The target is a DUF285 domain-containing protein from Phocaeicola, and the sequence used here may be one domain of it.

Target sequence: MSKLYKPGSLKELRELVNNETVCLGDIDTSLITDMSWLFCDSKRTDFDGLETWDTSHVTTMERMFLRAKYFNHPIGNWDVSSVTNMECIFCGCSNFISR

Starting nanobody, numbered sequentially along the chain: EVQLVESGGGLVQPGGSLRLSCAASGFTFNDYAMAWFRQAPGKEREGVSGIVIAVGFKYYADSVKGRFTISSDNAKNTVYLQMNSLRPEDTAVYYCARSDPDYGGRLSTSIIDYWGKGTLVTVSS

Every structure and every effect on binding described here comes from a structure prediction model's scoring of the interface, not from an experiment.

The first design makes three changes: asparagine in place of Asp31 in CDR1, and isoleucine in place of Tyr103 and arginine in place of Gly104 in CDR3. For this triple variant, the interface with the target is predicted to bind far worse, so the starting sequence remains the template. There, the Asp31 side chain hydrogen-bonds to the side chain and backbone of target Ser98, Tyr103 rests against target Cys91, and Gly104 only grazes Met86, Ile89 and Phe90. The model finds no placement it trusts for the variant, so there are no new contacts to read, and the three changes cannot be told apart.

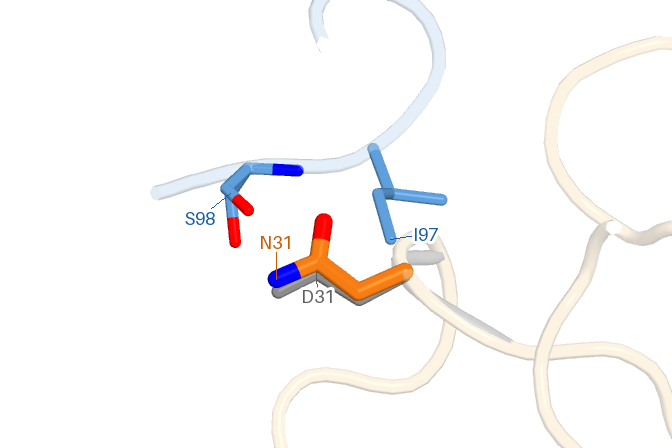
Asparagine in place of Asp31, laid onto the template's pose, near target Ile97 and Ser98; the old side chain is gray, the new one orange and the target's residues blue. Throughout, dashed lines are the polar contacts of just the one model drawn; some don't hold up in repeat predictions, and the text doesn't count them.

The next design puts alanine in place of Gly104 in CDR3. From what the model says, this change likely enhances binding, and Ala104 is carried forward in the template. Glycine has no side chain, and at this position it only skims target Met86, Ile89 and Phe90. Alanine adds a single methyl group, which now packs against Phe90. A small nonpolar group meeting an aromatic ring is a plausible reason for the gain.

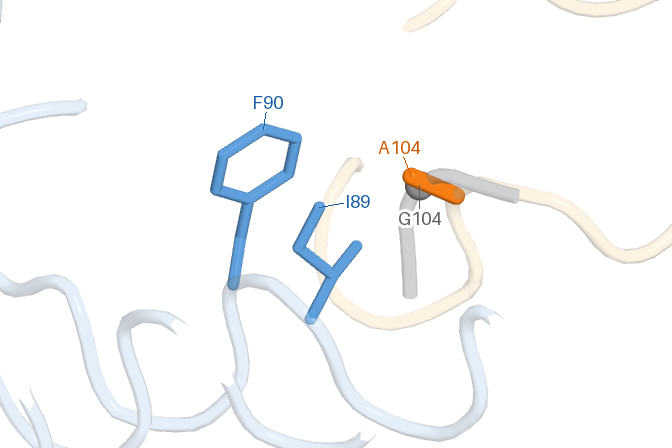
Alanine in place of Gly104, with target Ile89 and Phe90.

In CDR1, leucine now takes the place of Asp31. The thing to know about this change is that it leaves the predicted interaction with the target about as it was, and the template keeps aspartate. In the template's current pose, Asp31 packs on target Ile97. Leu31 covers more, touching Phe96, Ile97 and Ser98, while the binder's Val55 picks up Phe90. The added contact brings no predicted benefit; perhaps what leucine gains in greasy surface is offset by the loss of a charged, polar group.

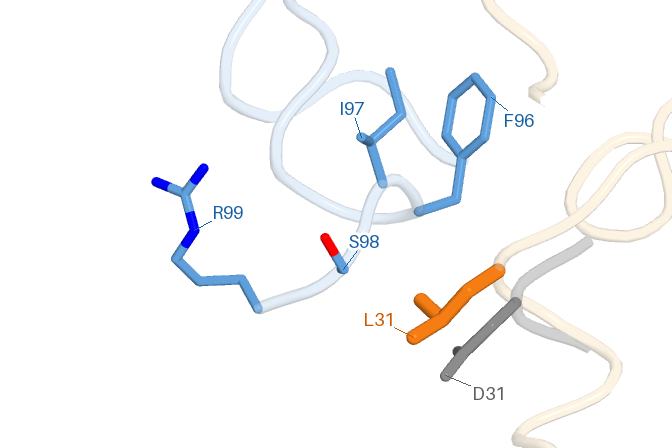
Leucine in place of Asp31, with target Phe96, Ile97, Ser98 and Arg99.

Another design has leucine in place of Arg106 in CDR3. For this variant, the interface is predicted to bind worse, and the template stands. Arg106 forms a salt bridge with Glu87 of the target. Leu106 carries no charge and finds no steady partner on the target, and the binder's Val55 also loses its packing on Phe71. The likeliest reason is the lost charge pairing, which leaves Glu87 unanswered.

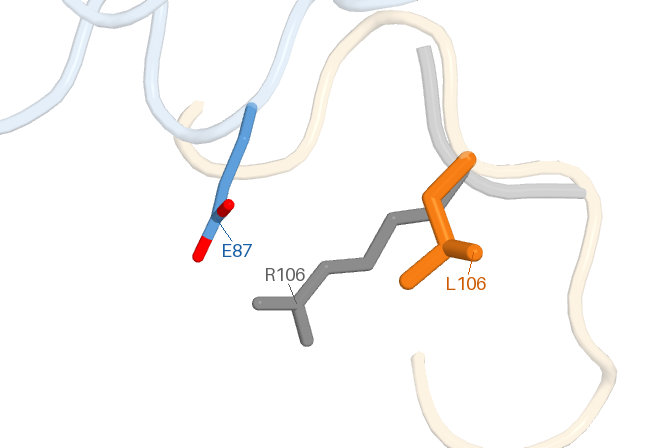
Leucine in place of Arg106, with target Glu87.

The same position then receives tyrosine in place of Arg106. From what the model says, this change likely diminishes binding, so arginine stays in the template. Tyrosine is large and has a hydroxyl that could in principle form a hydrogen bond, yet here it does no more than graze Glu87. As with leucine, the salt bridge is gone, and a neutral side chain probably cannot replace what a positive one offers to this acidic residue.

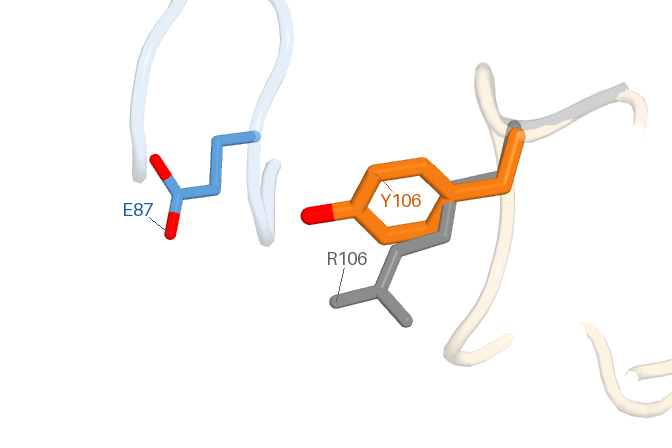
Tyrosine in place of Arg106, with target Glu87.

Next comes aspartate in place of Pro101 in CDR3. The thing to know about this change is that it greatly weakens the predicted interaction with the target; the template keeps proline. Pro101 packs on target Phe96, and Asp101 still touches the same ring. Around it, however, Asp31 lets go of Ile97 and Tyr59 lets go of Met86, while the neighboring Asp100 packs on Arg99. A negative charge is a poor match for an aromatic ring, which may be part of the reason, though the contacts alone hardly account for so large a drop.

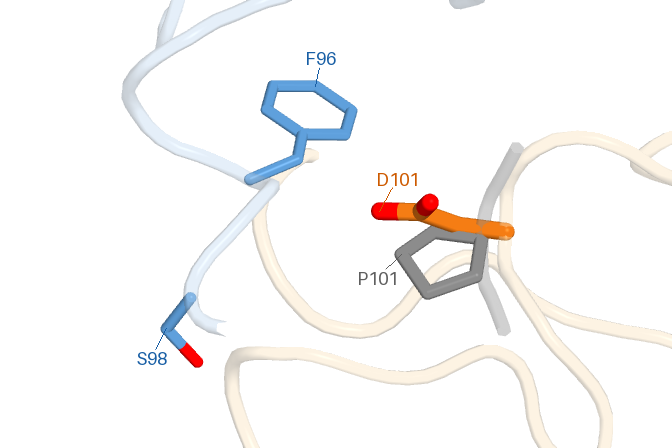
Aspartate in place of Pro101, with target Phe96 and Ser98.

In CDR2, tyrosine replaces Phe57. For this variant, the interface is predicted to bind far worse, and phenylalanine stays in the template. Phe57 sits among target residues Met61, Ile75, Val80, Met86, Ile89 and Phe90, a nearly all-hydrophobic set. Tyrosine differs from it by one hydroxyl, yet the model no longer settles on a reliable pose. The likely problem is a polar group placed where the surroundings are greasy.

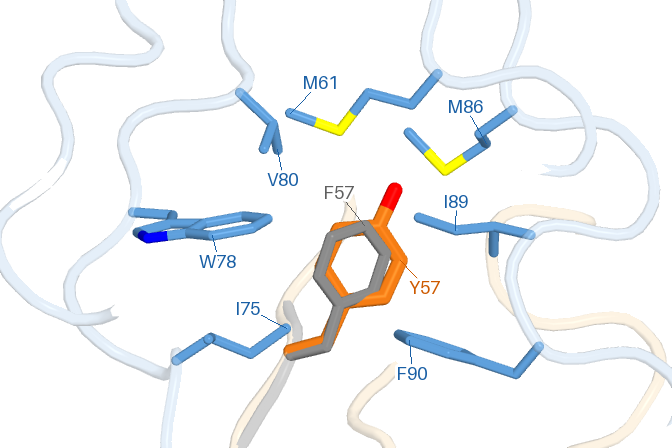
Tyrosine in place of Phe57, laid onto the template's pose, with target Met61, Ile75, Trp78, Val80, Met86, Ile89 and Phe90.

Two residues earlier in the same loop, tyrosine goes in place of Val55. From what the model says, this change likely has almost no effect on binding, and valine remains in the template. Val55 packs on target Phe71, Asn72, His73, Ile75 and Phe96, and its backbone hydrogen-bonds to the backbone of Ile75 and Gly76. Tyr55 keeps those backbone bonds and most of the packing, gives up His73, reaches Phe90, and adds side-chain hydrogen bonds to Asn95 and to the backbone of Phe71. Elsewhere, Asp102 gains a salt bridge with Arg99, but Ala54 loses Phe96 and Tyr59 loses Met86. Gains and losses seem roughly to cancel.

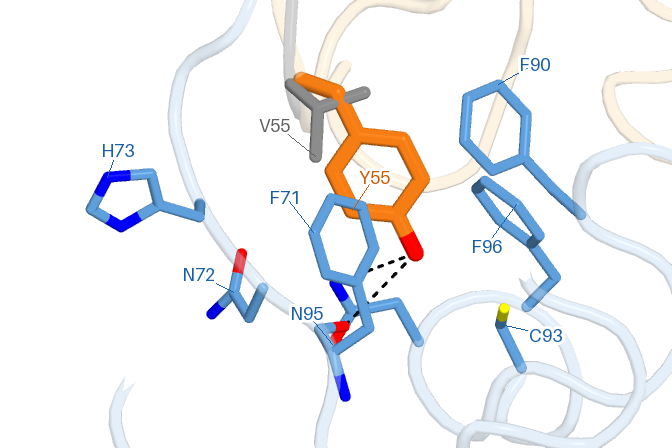
Tyrosine in place of Val55, with target Phe71, Asn72, His73, Phe90, Cys93, Asn95 and Phe96.

The following design combines three changes: histidine in place of Gly56 in CDR2, and tyrosine in place of Asp102 and aspartate in place of Tyr103 in CDR3. The thing to know about this set is that it strengthens the predicted interaction with the target, and all three changes enter the template. The most visible difference is at position 102. Asp102 touches only Cys91, whereas Tyr102 packs on Phe90, Cys93, Phe96 and Ile97, and its side chain hydrogen-bonds to the backbone of Cys93. His56 merely skims Ile75 and Gly76, residue 103 has no steady target contact before or after, and Ala54 loses Phe96. An aromatic side chain suits this patch, so Tyr102 is a reasonable candidate for the gain, but the three were never separated.

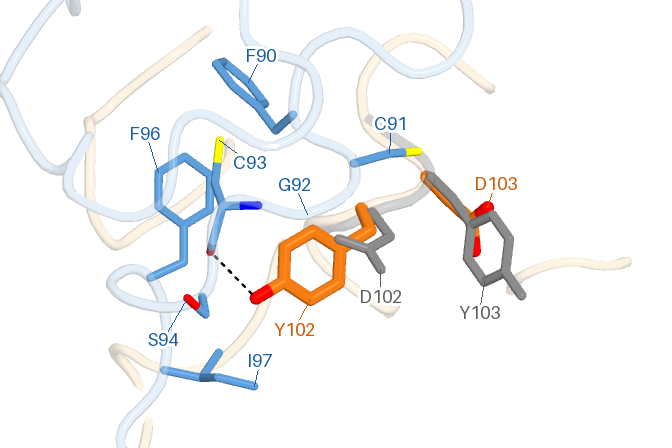
Tyrosine in place of Asp102 and aspartate in place of Tyr103, with target Phe90, Cys91, Gly92, Cys93, Ser94, Phe96 and Ile97.

Back in CDR2, serine is placed where Phe57 was. For this variant, the interface is predicted to bind far worse, and the template is unchanged. Phe57 packs on target Ile75, Val80, Met86, Ile89 and Phe90; with Ser57 no dependable pose emerges. Serine is both small and polar, so it probably leaves this hydrophobic site largely unfilled.

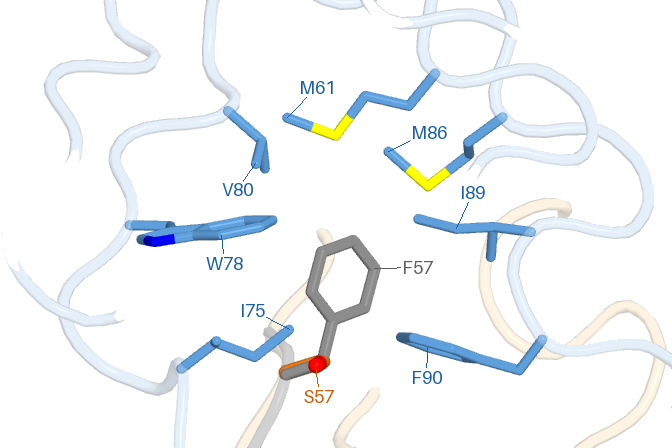
Serine in place of Phe57, laid onto the template's pose, with target Met61, Ile75, Trp78, Val80, Met86, Ile89 and Phe90.

In CDR1, serine substitutes for Ala33. From what the model says, this change likely has next to no effect on binding, and alanine stays. Neither residue makes steady contact with the target, which fits the flat result. The one difference is that the binder's Phe57 now also packs on target Trp78, with no clear predicted benefit.

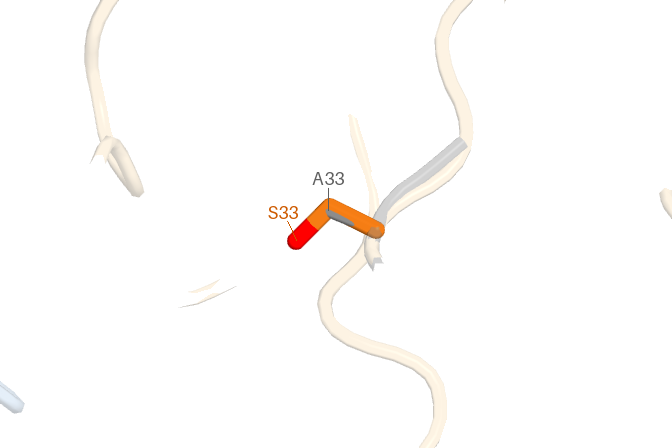
Serine in place of Ala33, with no target residue close enough to be drawn.

Arginine in place of Phe57 is the next change in CDR2. The thing to know about it is that it weakens the predicted interaction with the target severely, so the template keeps its phenylalanine. Arginine is long enough to fill space, but it brings a positive charge to the hydrophobic group that Phe57 occupies. The model has no confidence in where this variant sits, and burying that charge is the probable difficulty.

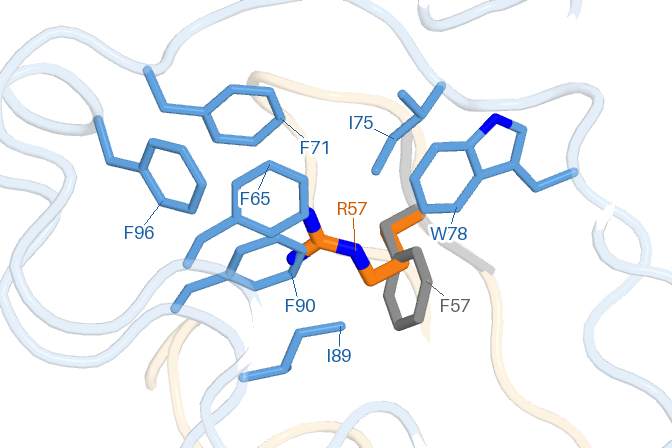
Arginine in place of Phe57, laid onto the template's pose, with target Phe65, Phe71, Ile75, Trp78, Ile89, Phe90 and Phe96.

Another triple follows: aspartate in place of Ala54 and leucine in place of Val55, both in CDR2, with proline in place of Ala104 in CDR3. For this variant, the interface is predicted to bind far worse, and none of the three is kept. Several contacts actually look richer. Asp54 hydrogen-bonds to Asn72, Pro104 packs on Ile89 as well as Phe90, and Asp103 reaches Cys88. Against that, Leu55 gives up His73 and Ile75 as packing partners, Asp31 loses its hydrogen bonds to Ser98, and Tyr102 loses its bond to the backbone of Cys93. Those losses may matter more, but no single change can be blamed.

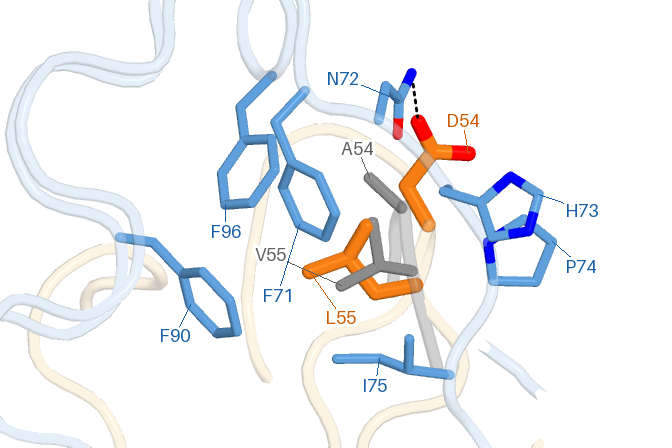
Leucine in place of Val55 and aspartate in place of Ala54, with target Phe71, Asn72, His73, Pro74, Ile75, Phe90 and Phe96.

The next design returns glycine to position 104 in place of Ala104. From what the model says, this change likely diminishes binding, and alanine stays in the template. Ala104 packs on target Phe90; Gly104 only brushes Met86 and Ile89. Tyr102 also loses Phe90, although Ala54 regains Phe96. This mirrors the earlier swap in the opposite direction, and again the missing methyl group is the simplest explanation.

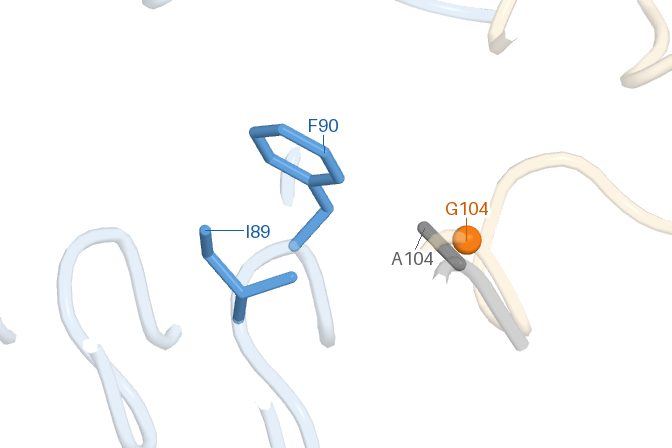
Glycine in place of Ala104, with target Ile89 and Phe90.

In CDR2, aspartate takes the place of Tyr59. The thing to know about this change is that it greatly weakens the predicted interaction with the target, and the template keeps tyrosine. Tyr59 packs on target Met86, while Asp59 barely reaches it. A short, negatively charged side chain has little to offer the hydrophobic methionine, which likely contributes to the drop.

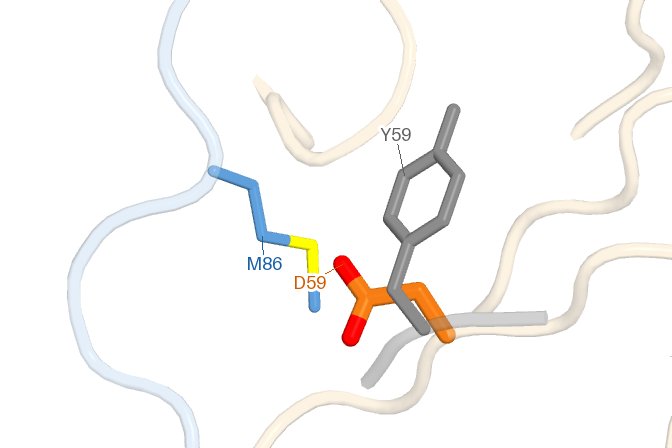
Aspartate in place of Tyr59, with target Met86.

Asparagine in place of Phe57 comes next. For this variant, the interface is predicted to bind far worse, and the template stays as it is. Asparagine is uncharged but polar, and smaller than phenylalanine. Once more the model offers no pose worth trusting, consistent with a site that needs a nonpolar ring among Ile75, Val80, Met86, Ile89 and Phe90.

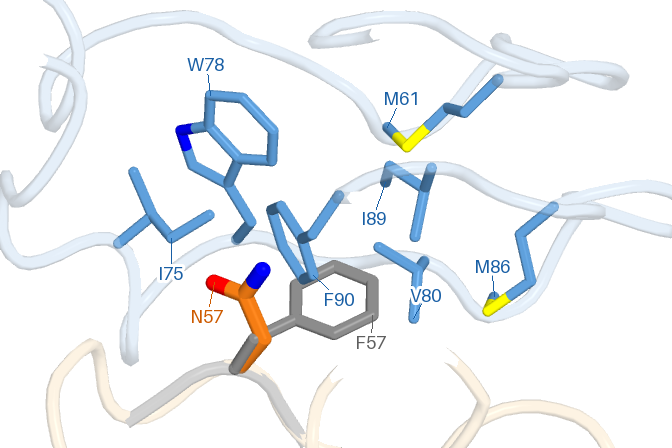
Asparagine in place of Phe57, laid onto the template's pose, with target Met61, Ile75, Trp78, Val80, Met86, Ile89 and Phe90.

In CDR3, serine now replaces Asp100. From what the model says, this change likely enhances binding, and Ser100 joins the template. Asp100 only grazes target Arg99, and Ser100 has no steady contact at all. Losing a negative charge near an arginine would not ordinarily look helpful, and the only contact gained is Ala54 packing on Phe96, so the contacts do not really explain the improvement.

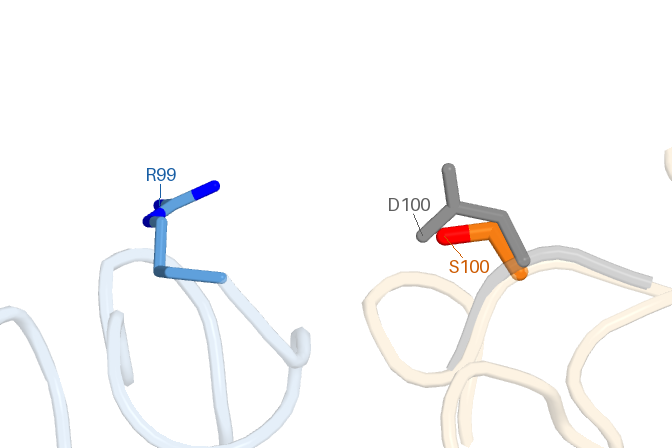
Serine in place of Asp100, with target Arg99.

The next design tests leucine in place of Val55 in CDR2 by itself. The thing to know about this change is that it weakens the predicted interaction with the target, and valine is retained. Leu55 keeps the backbone hydrogen bond to Ile75 and gains Phe90, but no longer packs on His73 or Ile75. Val52 and Tyr102 both lose Phe96 as well. The slightly larger side chain may disturb the packing around it.

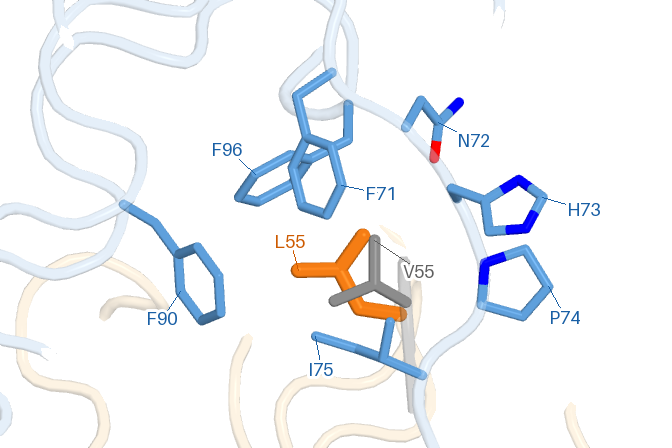
Leucine in place of Val55, with target Phe71, Asn72, His73, Pro74, Ile75, Phe90 and Phe96.

The best design overall is therefore the template carrying His56, Ser100, Tyr102, Asp103 and Ala104, which is predicted to bind far better than the starting nanobody.

Final sequence: EVQLVESGGGLVQPGGSLRLSCAASGFTFNDYAMAWFRQAPGKEREGVSGIVIAVHFKYYADSVKGRFTISSDNAKNTVYLQMNSLRPEDTAVYYCARSSPYDAGRLSTSIIDYWGKGTLVTVSS

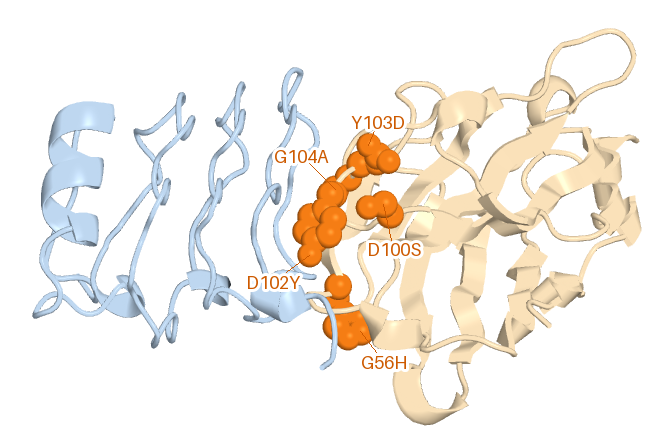
The whole final complex, with the target in pale blue, the binder in pale orange and the side chains that differ from the start as orange spheres.

What the predictions favor, then, is a binder that presents a hydrophobic CDR2 and a mostly nonpolar CDR3 to this target. Position 57 is the strictest: it calls for phenylalanine, and tyrosine, serine, asparagine and arginine all fail badly there. Position 59 favors tyrosine against Met86 and should not be aspartate. Position 55 suits valine; tyrosine is tolerated, but leucine costs binding.

In CDR3, proline at 101 is much preferred to aspartate beside Phe96. Position 104 wants a small methyl group facing Phe90, since alanine beats glycine in both directions; arginine and proline were tried there only within failed combinations. Arginine at 106 should keep its positive charge for Glu87. Tyrosine at 102 looks well suited to the patch around Phe90, Cys93, Phe96 and Ile97, though it arrived with two other changes. Serine is preferred to aspartate at 100, for reasons the contacts leave open.

CDR1 appears more forgiving. Aspartate at 31 can hydrogen-bond to Ser98, yet leucine does about as well, and position 33 accepts serine or alanine. The main thing to avoid is putting polar or charged groups into the greasy site around Phe57.